# Side-chain requirements of an antibody Fv designed against steroid delta-isomerase

The target was a bacterial steroid delta-isomerase.

Target sequence: MTPAQIVRNWIDRFNASDIEGLAALYAPDAINHQVVTKPLKGRDEIKKLFEVEFGRAKMVCIPEKLHEAGDWAILEWRDPLGLQGCGFFEVKNDLIVFQRGYFDQLTFFRIQGIPVPEEYLKS

Starting Fv, numbered sequentially along each chain: VH: EVQLVESGGGLVQPGGSLRLSCAASGFTVSNYPIHWVRQAPGKGLEWVGWIFLYIDRTDYADSVKGRFTISADTSKNTAYLQMNSLRAEDTAVYYCARAEYALEYWGQGTLVTVSS VL: DIQMTQSPSSLSASVGDRVTITCRASQDIDDWLAWYQQKPGKAPKLLIYSATSLQSGVPSRFSGSGSGTDFTLTISSLQPEDFATYYCQQNSGTSITFGQGTKVEIK

The two are predicted to dock like this:
């Protein structure tokens, strides 16, 4: 399977709130690093993140564009709450081995109900 | 089924210290911002600060920076407000609240009285 | 800090009245505005978030409007349980600030 096919399965599992199917797309020692948080190391820790996220509300990933570069797929996405971002997925042996996410941190703070940290206003 | 319960309030001398607890149930405390908000007797609401362990961050209102520290213990599903160098103007009911867009769920508050 | 000014500070009204409370921000906060209700001896209760969005479980007689600097909370037909103090709150800056409150009393 290509990296893009793996990421389309990821989107389908995410939008179905299929935690087991979503976790199964990751290698046992995979890393998921959303840059605003510390890296999550291992499938079990990544699965715990999804358990939390789907326990809060229905999560929806709206794909905007999907690019492929070697073993990598790059997903530009948005959600219904106005958050936008991109995800980088490295795939080996049909499993995600590394994922990094970048997203609009100001909108993230709005959605989370927290004020903008003062350090974000420093140059 | 989401609940927040504050405890640890009481009478304390000026310059003293007190630690408040915010016990959470129905959700994992590390996955939502937890705010502290206080209300002096007969007065309005004043934001104190927040913790969001998901991004490993805290922040505070200027009026309490350097004196108050917010922390959490995920094994106990509890957030804390450590208050040091207490002043009479810190006398208030202290609430903890869980945030998503706004302060959705509030505890019932715990009274802190700073008096000689 | 962004200052939030509510008007009026208090009002008296009868059951069935239409009540409006305004909140003015010292600078543009887009729609980052919430409204809370607080009864004596109780914690605040979220009514409206994002200026206009009704919180789950809140009666439809409550509505919010406005954007930028001027915001309004409306109670279309005041009920006995609506006598309380109401607060607006902004979350646009680097801190959270509340309005000073508007007390709604029975006439």
């Amino acid at each position: 399977m290509t990296p893009a096919q793996i990421v389309r399965n990821w989107i389908d599992r995410f939008n179905a709130s299929d935690i087991e199917g979503l976790a199964a797309l990751y290698a046992p020692d995979a890393i998921n690093h959303q840059v605003v948080t510390k890296p999550l190391k291992g499938r079990d820790e990544i699965k715990k993140l999804f358990e939390v996220e789907f326990g809060r509300a229905k999560m929806v990933c709206i794909p905007e564009k999907l690019h492929e570069a070697g073993d990598w797929a790059i997903l530009e996405w948005r959600d219904p709450l106005g958050l936008q971002g991109c995800g980088f997925f490295e795939v080996k042996n049909d499993l995600i081995v590394f994922q990094r996410g970048y997203f609009d941190q100001l909108t993230f703070f709005r959605i989370q109900g927290i004020p903008v940290p003062e350090e974000y206003l420093k140059s | 089924e989401v609940q927040l319960v504050e405890s640890g309030g009481g009478l304390v001398q000026p310059g003293g210290s007190l630690r408040l607890s915010c016990a959470a149930s129905g959700f994992t405390v590390s996955n939502y911002p937890i705010h502290w908000v206080r209300q002096a007797p007969g007065k309005g609401l004043e934001w104190v600060g927040w913790i969001f362990l998901y991004i490993d961050r805290t922040d505070y209102a200027d009026s309490v920076k350097g004196r108050f520290t917010i922390s959490a213990d995920t094994s106990k599903n509890t957030a804390y407000l450590q208050m040091n160098s207490l002043r009479a103007e810190d006398t208030a009911v202290y609430y903890c609240a869980r945030a998503e867009y706004a302060l959705e769920y509030w505890g019932q508050g715990t009274l802190v009285t700073v008096s000689s | 800090d962004i200052q939030m000014t509510q008007s009026p500070s208090s009002l008296s009204a009868s059951v069935g009245d239409r009540v409006t409370i305004t909140c003015r921000a010292s600078q543009d906060i887009d729609d980052w505005l919430a409204w809370y209700q607080q009864k004596p001896g109780k914690a605040p209760k979220l009514l409206i978030y994002s200026a206009t969005s009704l919180q789950s479980g809140v009666p439809s007689r409550f509505s919010g409007s406005g954007s930028g600097t001027d915001f309004t909370l409306t109670i279309s037909s005041l009920q006995p349980e609506d006598f309380a103090t109401y607060y607006c709150q902004q979350n646009s800056g680097t801190s959270i600030t509340f309005g000073q409150g508007t007390k709604v009393e029975i006439k």

All structures and effects on binding were computed rather than measured.

## CDR-H2 at target Val36 and Phe108

Following VH I55K, the Fv was predicted to bind the target more weakly than the starting design. VH Ile55 had rested against target Val36 and Phe108, a nonpolar pair well suited to a branched hydrocarbon side chain. The lysine variant could not be placed reliably, so the cost of bringing a charge into this patch was only an inference. The starting design remained the current lead.

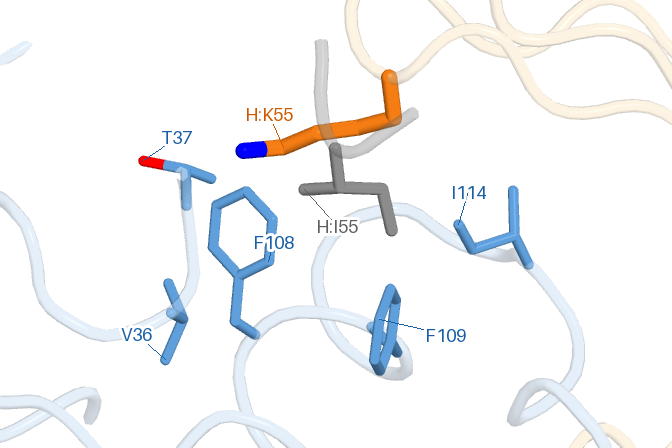
VH I55K near target Val36 and Phe108, with the old side chain in gray, the new one in orange and target residues in blue. Throughout, dashed lines are the polar contacts of just the one model drawn; the description keeps to bonds found in a majority of the models.

The opposite charge came with VH I55D, and predicted binding worsened. This design also gave no dependable pose to compare with the isoleucine contacts. Since both charges fared poorly, the patch probably favored nonpolar surface, and VH Ile55 was kept.

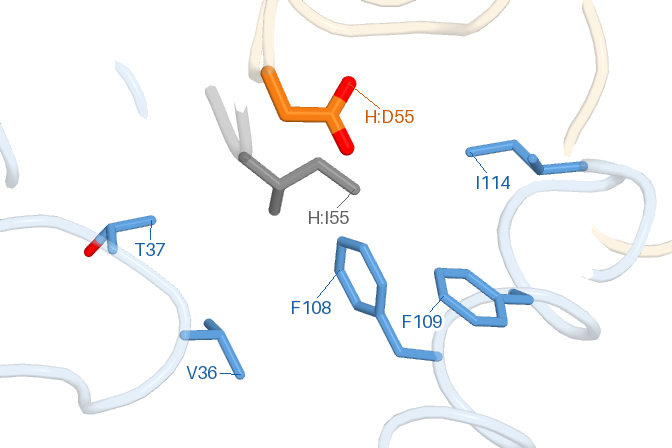
VH I55D beside target Val36, Thr37, Phe108, Phe109 and Ile114.

## The CDRs around target Ile111 to Pro115

The VL N91L variant was modelled as a better binder than the current lead. In CDR-L3, VL Asn91 had only grazed target Gly113, Ile114 and Pro115, whereas leucine packed against that stretch. Similar in size to asparagine but lacking its polar amide, leucine plausibly made a better match for a loop segment without polar side chains. The swap was carried forward.

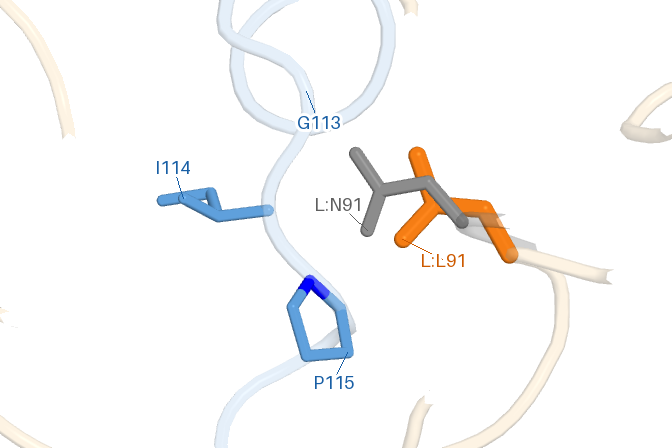
VL N91L alongside target Gly113, Ile114 and Pro115.

After VH E100K, the Fv was expected to bind about as strongly as before. VH Glu100 in CDR-H3 had made only glancing contact with target Ile111, Gln112 and Gly113, and lysine did likewise while also brushing target Leu81. Neighboring VH Tyr101 gained a hydrogen bond to the backbone of target Leu81, without evident benefit. Position 100 seemed too loosely engaged in this design for its charge to matter, and glutamate stayed.

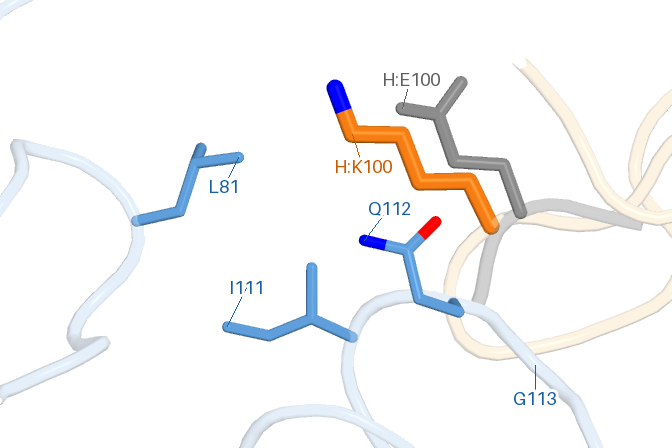
VH E100K with target Leu81, Ile111, Gln112 and Gly113.

In CDR-H1 the swap was VH P33A, and computed binding improved. VH Pro33 had lain against target Gln112 and Ile114; alanine exchanged that packing for a hydrogen bond from its backbone to target Gln112. The same glutamine gained hydrogen bonds with the VH Asn31 backbone and with VH His35, as well as contact with VH Ala99. Meanwhile, VH Asn31 lost its backbone bond to target Arg56, VH Trp47 left target Pro115, and VH Asp62 no longer sat near the like charge of target Glu118.

Proline restricts the backbone and has no amide hydrogen to donate, so its removal may have let the loop settle more comfortably against the target. This design became the current lead.

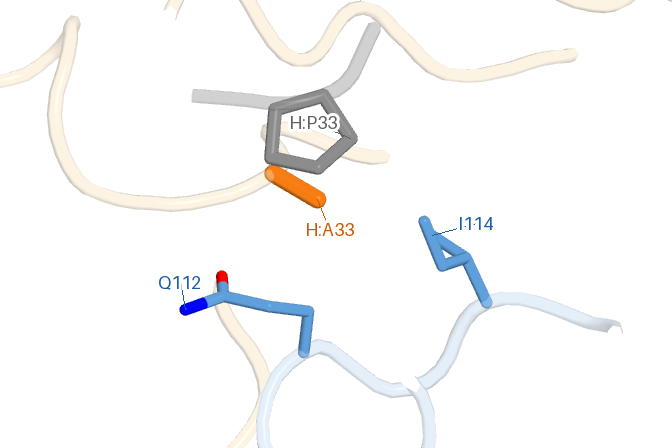
VH P33A next to target Gln112 and Ile114.

The VH Y101G variant looked, in the predictions, like a far worse binder than the current lead. VH Tyr101 had packed against target Arg110 and Ile111 and hydrogen bonded to the backbone of target Leu81. Glycine preserved only the bond between its own backbone and that of target Ile111, and VL Ser50 also lost its hydrogen bond to target Arg110. Backbone pairing apparently could not replace the ring and hydroxyl, and glycine may also have loosened CDR-H3. Tyrosine was retained.

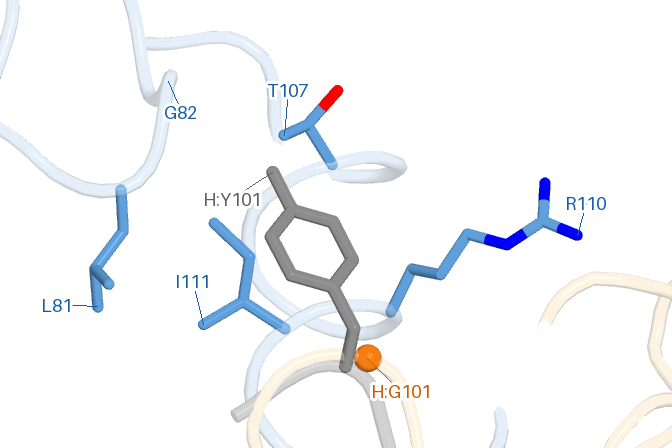
VH Y101G among target Leu81, Gly82, Thr107, Arg110 and Ile111.

Following VH A33D, the Fv was predicted to bind much more weakly. VH Ala33 had reached target Gln112 through its backbone, but no trustworthy arrangement emerged for aspartate. A carboxylate may have been costly to strip of water in a site that had accommodated proline and preferred the smaller alanine. The swap was discarded.

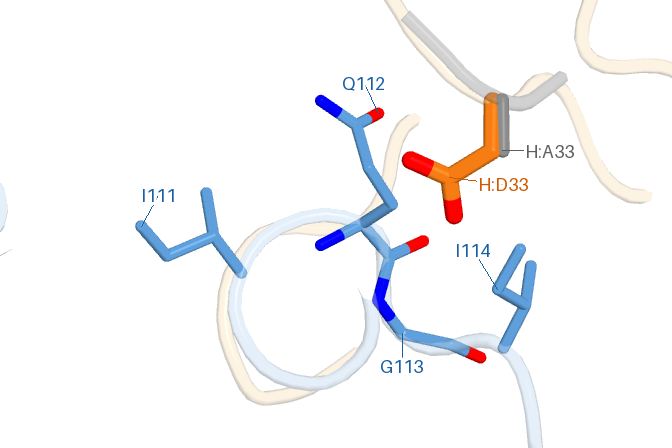
VH A33D laid onto the earlier design's pose, with target Ile111, Gln112, Gly113 and Ile114.

## CDR-L3 and CDR-H2 at target Pro115

With VL S92F in CDR-L3, modelled binding held about level. Serine had scarcely reached target Pro115, and phenylalanine made no more of the contact. The ring apparently found no surface to cover, so the current lead kept VL Ser92.

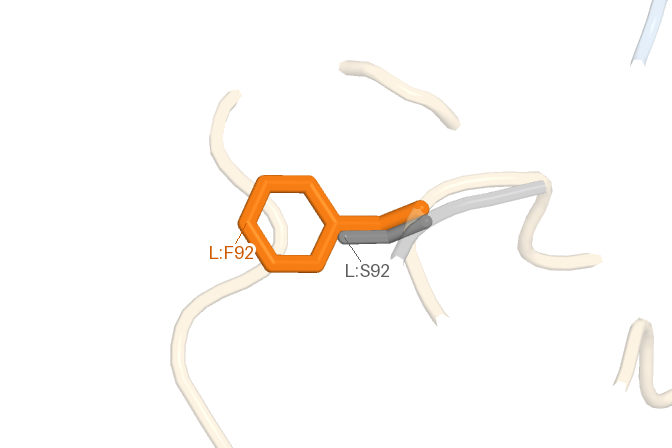
VL S92F, with no target residue near enough to be drawn.

The VL G93A variant was computed to be neither a better nor a worse binder than the current lead. VL Gly93 by then only skimmed target Pro115 and Val116, and alanine skimmed the proline alone. A new contact between VH Ile55 and target Phe109 brought no net gain. The added methyl group seemed to be tolerated, but it was not adopted.

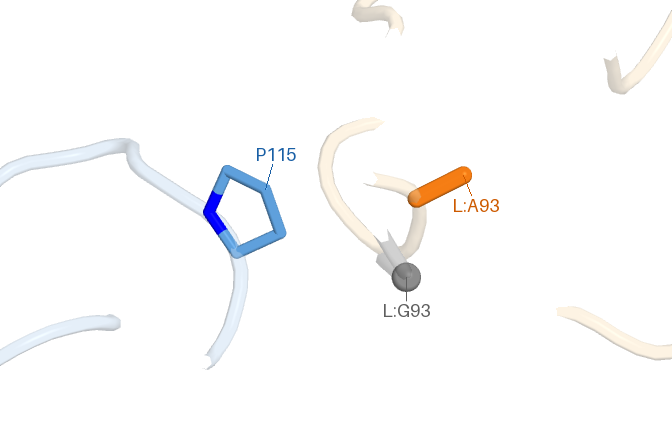
VL G93A beside target Pro115.

After VH W50I in CDR-H2, the Fv was expected to bind far more weakly. Both side chains lay against target Ile114 and Pro115, so the identity of their partners did not explain the loss. The broad indole probably filled this space, and supported its neighbors, more fully than isoleucine could.

Consistent with a wider shift, VH Asn31, VH Ala33 and VH His35 lost their hydrogen bonds to target Gln112, while VH Asn31 returned to target Arg56 and VH Trp47 to target Pro115. VH Trp50 was kept.

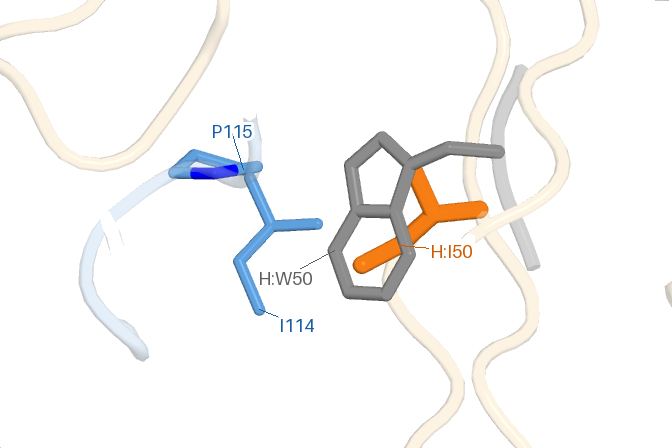
VH W50I with target Ile114 and Pro115.

## VH between target Arg56 and Phe108

For VH N31S in CDR-H1, the predicted consequence was improved binding. VH Asn31 had bonded through its backbone to target Gln112. Serine instead hydrogen bonded to the backbone of target Val52, sat against target Gly55 and used its own backbone to bond with target Arg56. VH Tyr32 gained a hydrogen bond to the backbone of target Ala57, and VH Tyr54 gained packing with target Leu49 and Val52.

The shorter side chain may have allowed a closer approach to this flank of the site. VH Ala33, VH His35 and VH Ala99 gave up their interactions with target Gln112, which suggested that this network was replaceable. The design became the current lead.

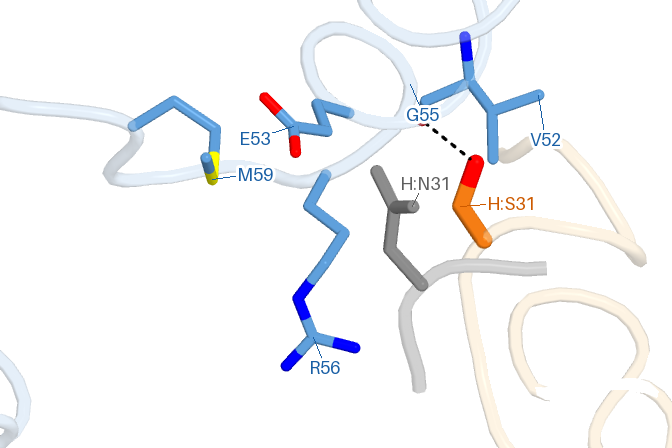
VH N31S near target Val52, Glu53, Gly55 and Arg56.

The VH F52L variant was modelled as a worse binder than the current lead. Leucine in this CDR-H2 position still met target Phe108 and Gln112, as phenylalanine had. However, VH Ser31 lost its hold on target Val52, Gly55 and Arg56 and bonded to target Glu53 instead, while VH Phe27 and VH Thr28 engaged target Arg56. The flat ring may have both suited its aromatic partner and helped to position CDR-H1. VH Phe52 remained.

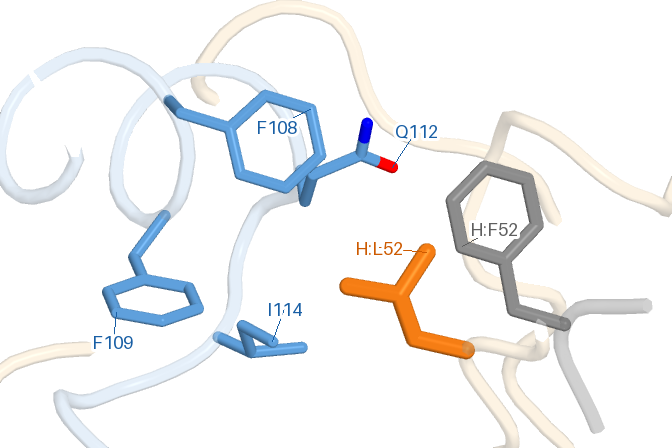
VH F52L beside target Phe108, Phe109, Gln112 and Ile114.

Following VH E100Q, the Fv was computed to bind more weakly. In the current lead, VH Glu100 formed a salt bridge with target Arg56 and leaned on target Leu81; neutral glutamine kept only the leucine contact. Also lost were the interactions of VH Ser31 with target Gly55, VH Tyr32 with target Ala57, and VH Tyr54 with target Leu49.

Lysine had been tolerated here earlier, when there was no salt bridge to break. The negative charge therefore seemed to matter only once the arginine was within reach, and glutamate was retained.

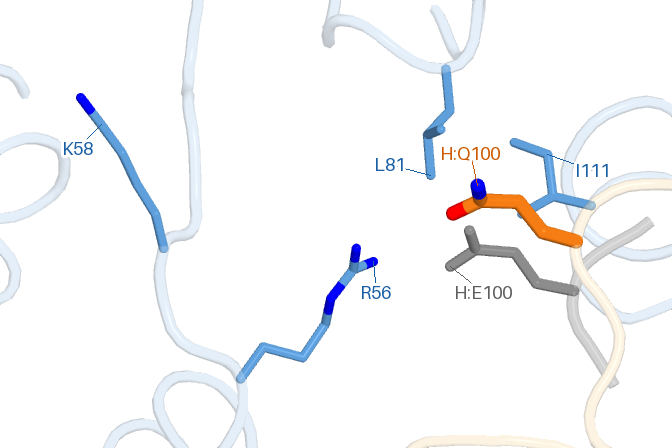
VH E100Q with target Arg56, Lys58, Leu81 and Ile111.

## CDR-H2 at target Pro117 to Tyr120

The swap at this edge was VH R57I, and predicted binding was essentially unchanged. VH Arg57 had formed a salt bridge with target Glu119 in the starting design but had no persistent partner in the current lead. Isoleucine packed against target Pro117, Glu119 and Tyr120, and VH Trp50 also reached target Pro117. Target Glu118 gained a salt bridge with VH Lys65 but came near the like charge of VH Asp59. These effects may have offset one another, and the swap was not carried forward.

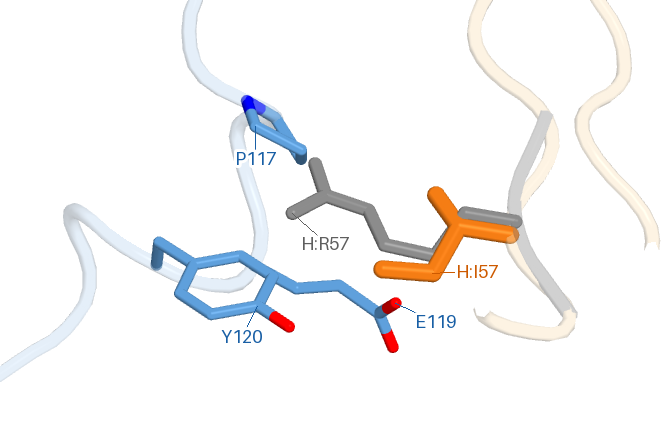
VH R57I alongside target Pro117, Glu119 and Tyr120.

## The interface as a whole

The best design combined VH N31S+P33A with VL N91L. It was predicted to bind far better than the starting Fv, with moderate confidence in the modelled interface.

Final sequence: VH: EVQLVESGGGLVQPGGSLRLSCAASGFTVSSYAIHWVRQAPGKGLEWVGWIFLYIDRTDYADSVKGRFTISADTSKNTAYLQMNSLRAEDTAVYYCARAEYALEYWGQGTLVTVSS VL: DIQMTQSPSSLSASVGDRVTITCRASQDIDDWLAWYQQKPGKAPKLLIYSATSLQSGVPSRFSGSGSGTDFTLTISSLQPEDFATYYCQQLSGTSITFGQGTKVEIK

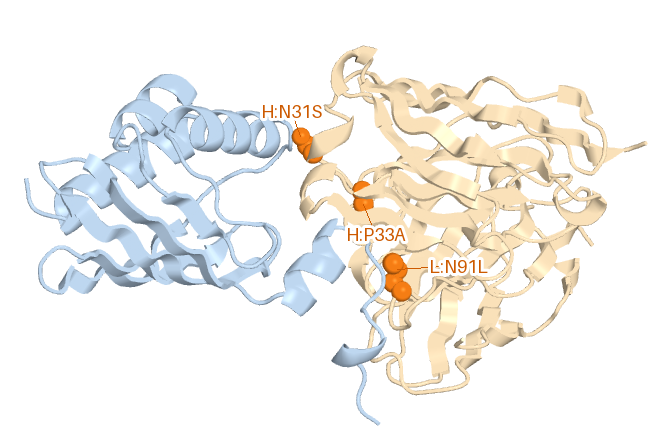
The whole final complex, with the target in pale blue, the binder in pale orange and side chains that differ from the start as orange spheres.

The predictions favored an aromatic and nonpolar core around target Phe108 to Pro115. VH Trp50 on target Ile114 and Pro115, and VH Tyr101 on target Arg110 and Ile111, were especially costly to shrink. Target Phe108 was best served by the aromatic VH Phe52 and the nonpolar VH Ile55, while leucine suited VL position 91 beside target Gly113.

Around that core, they favored small residues in CDR-H1, namely alanine at VH position 33 and a hydrogen-bonding serine at VH position 31, together with an acidic VH Glu100 facing target Arg56. VH Tyr54 on the helix bearing target Val52, and VL Asp31 and VL Trp32 at target Arg110, also belonged to the modelled interface but were never varied.

The changes to avoid, by these predictions, were charge at VH position 55, aspartate at VH position 33, smaller nonaromatic replacements for the core rings, and neutralizing VH Glu100 once it had a partner. Extra bulk at VL positions 92 and 93, or isoleucine at VH position 57, offered no clear computed advantage.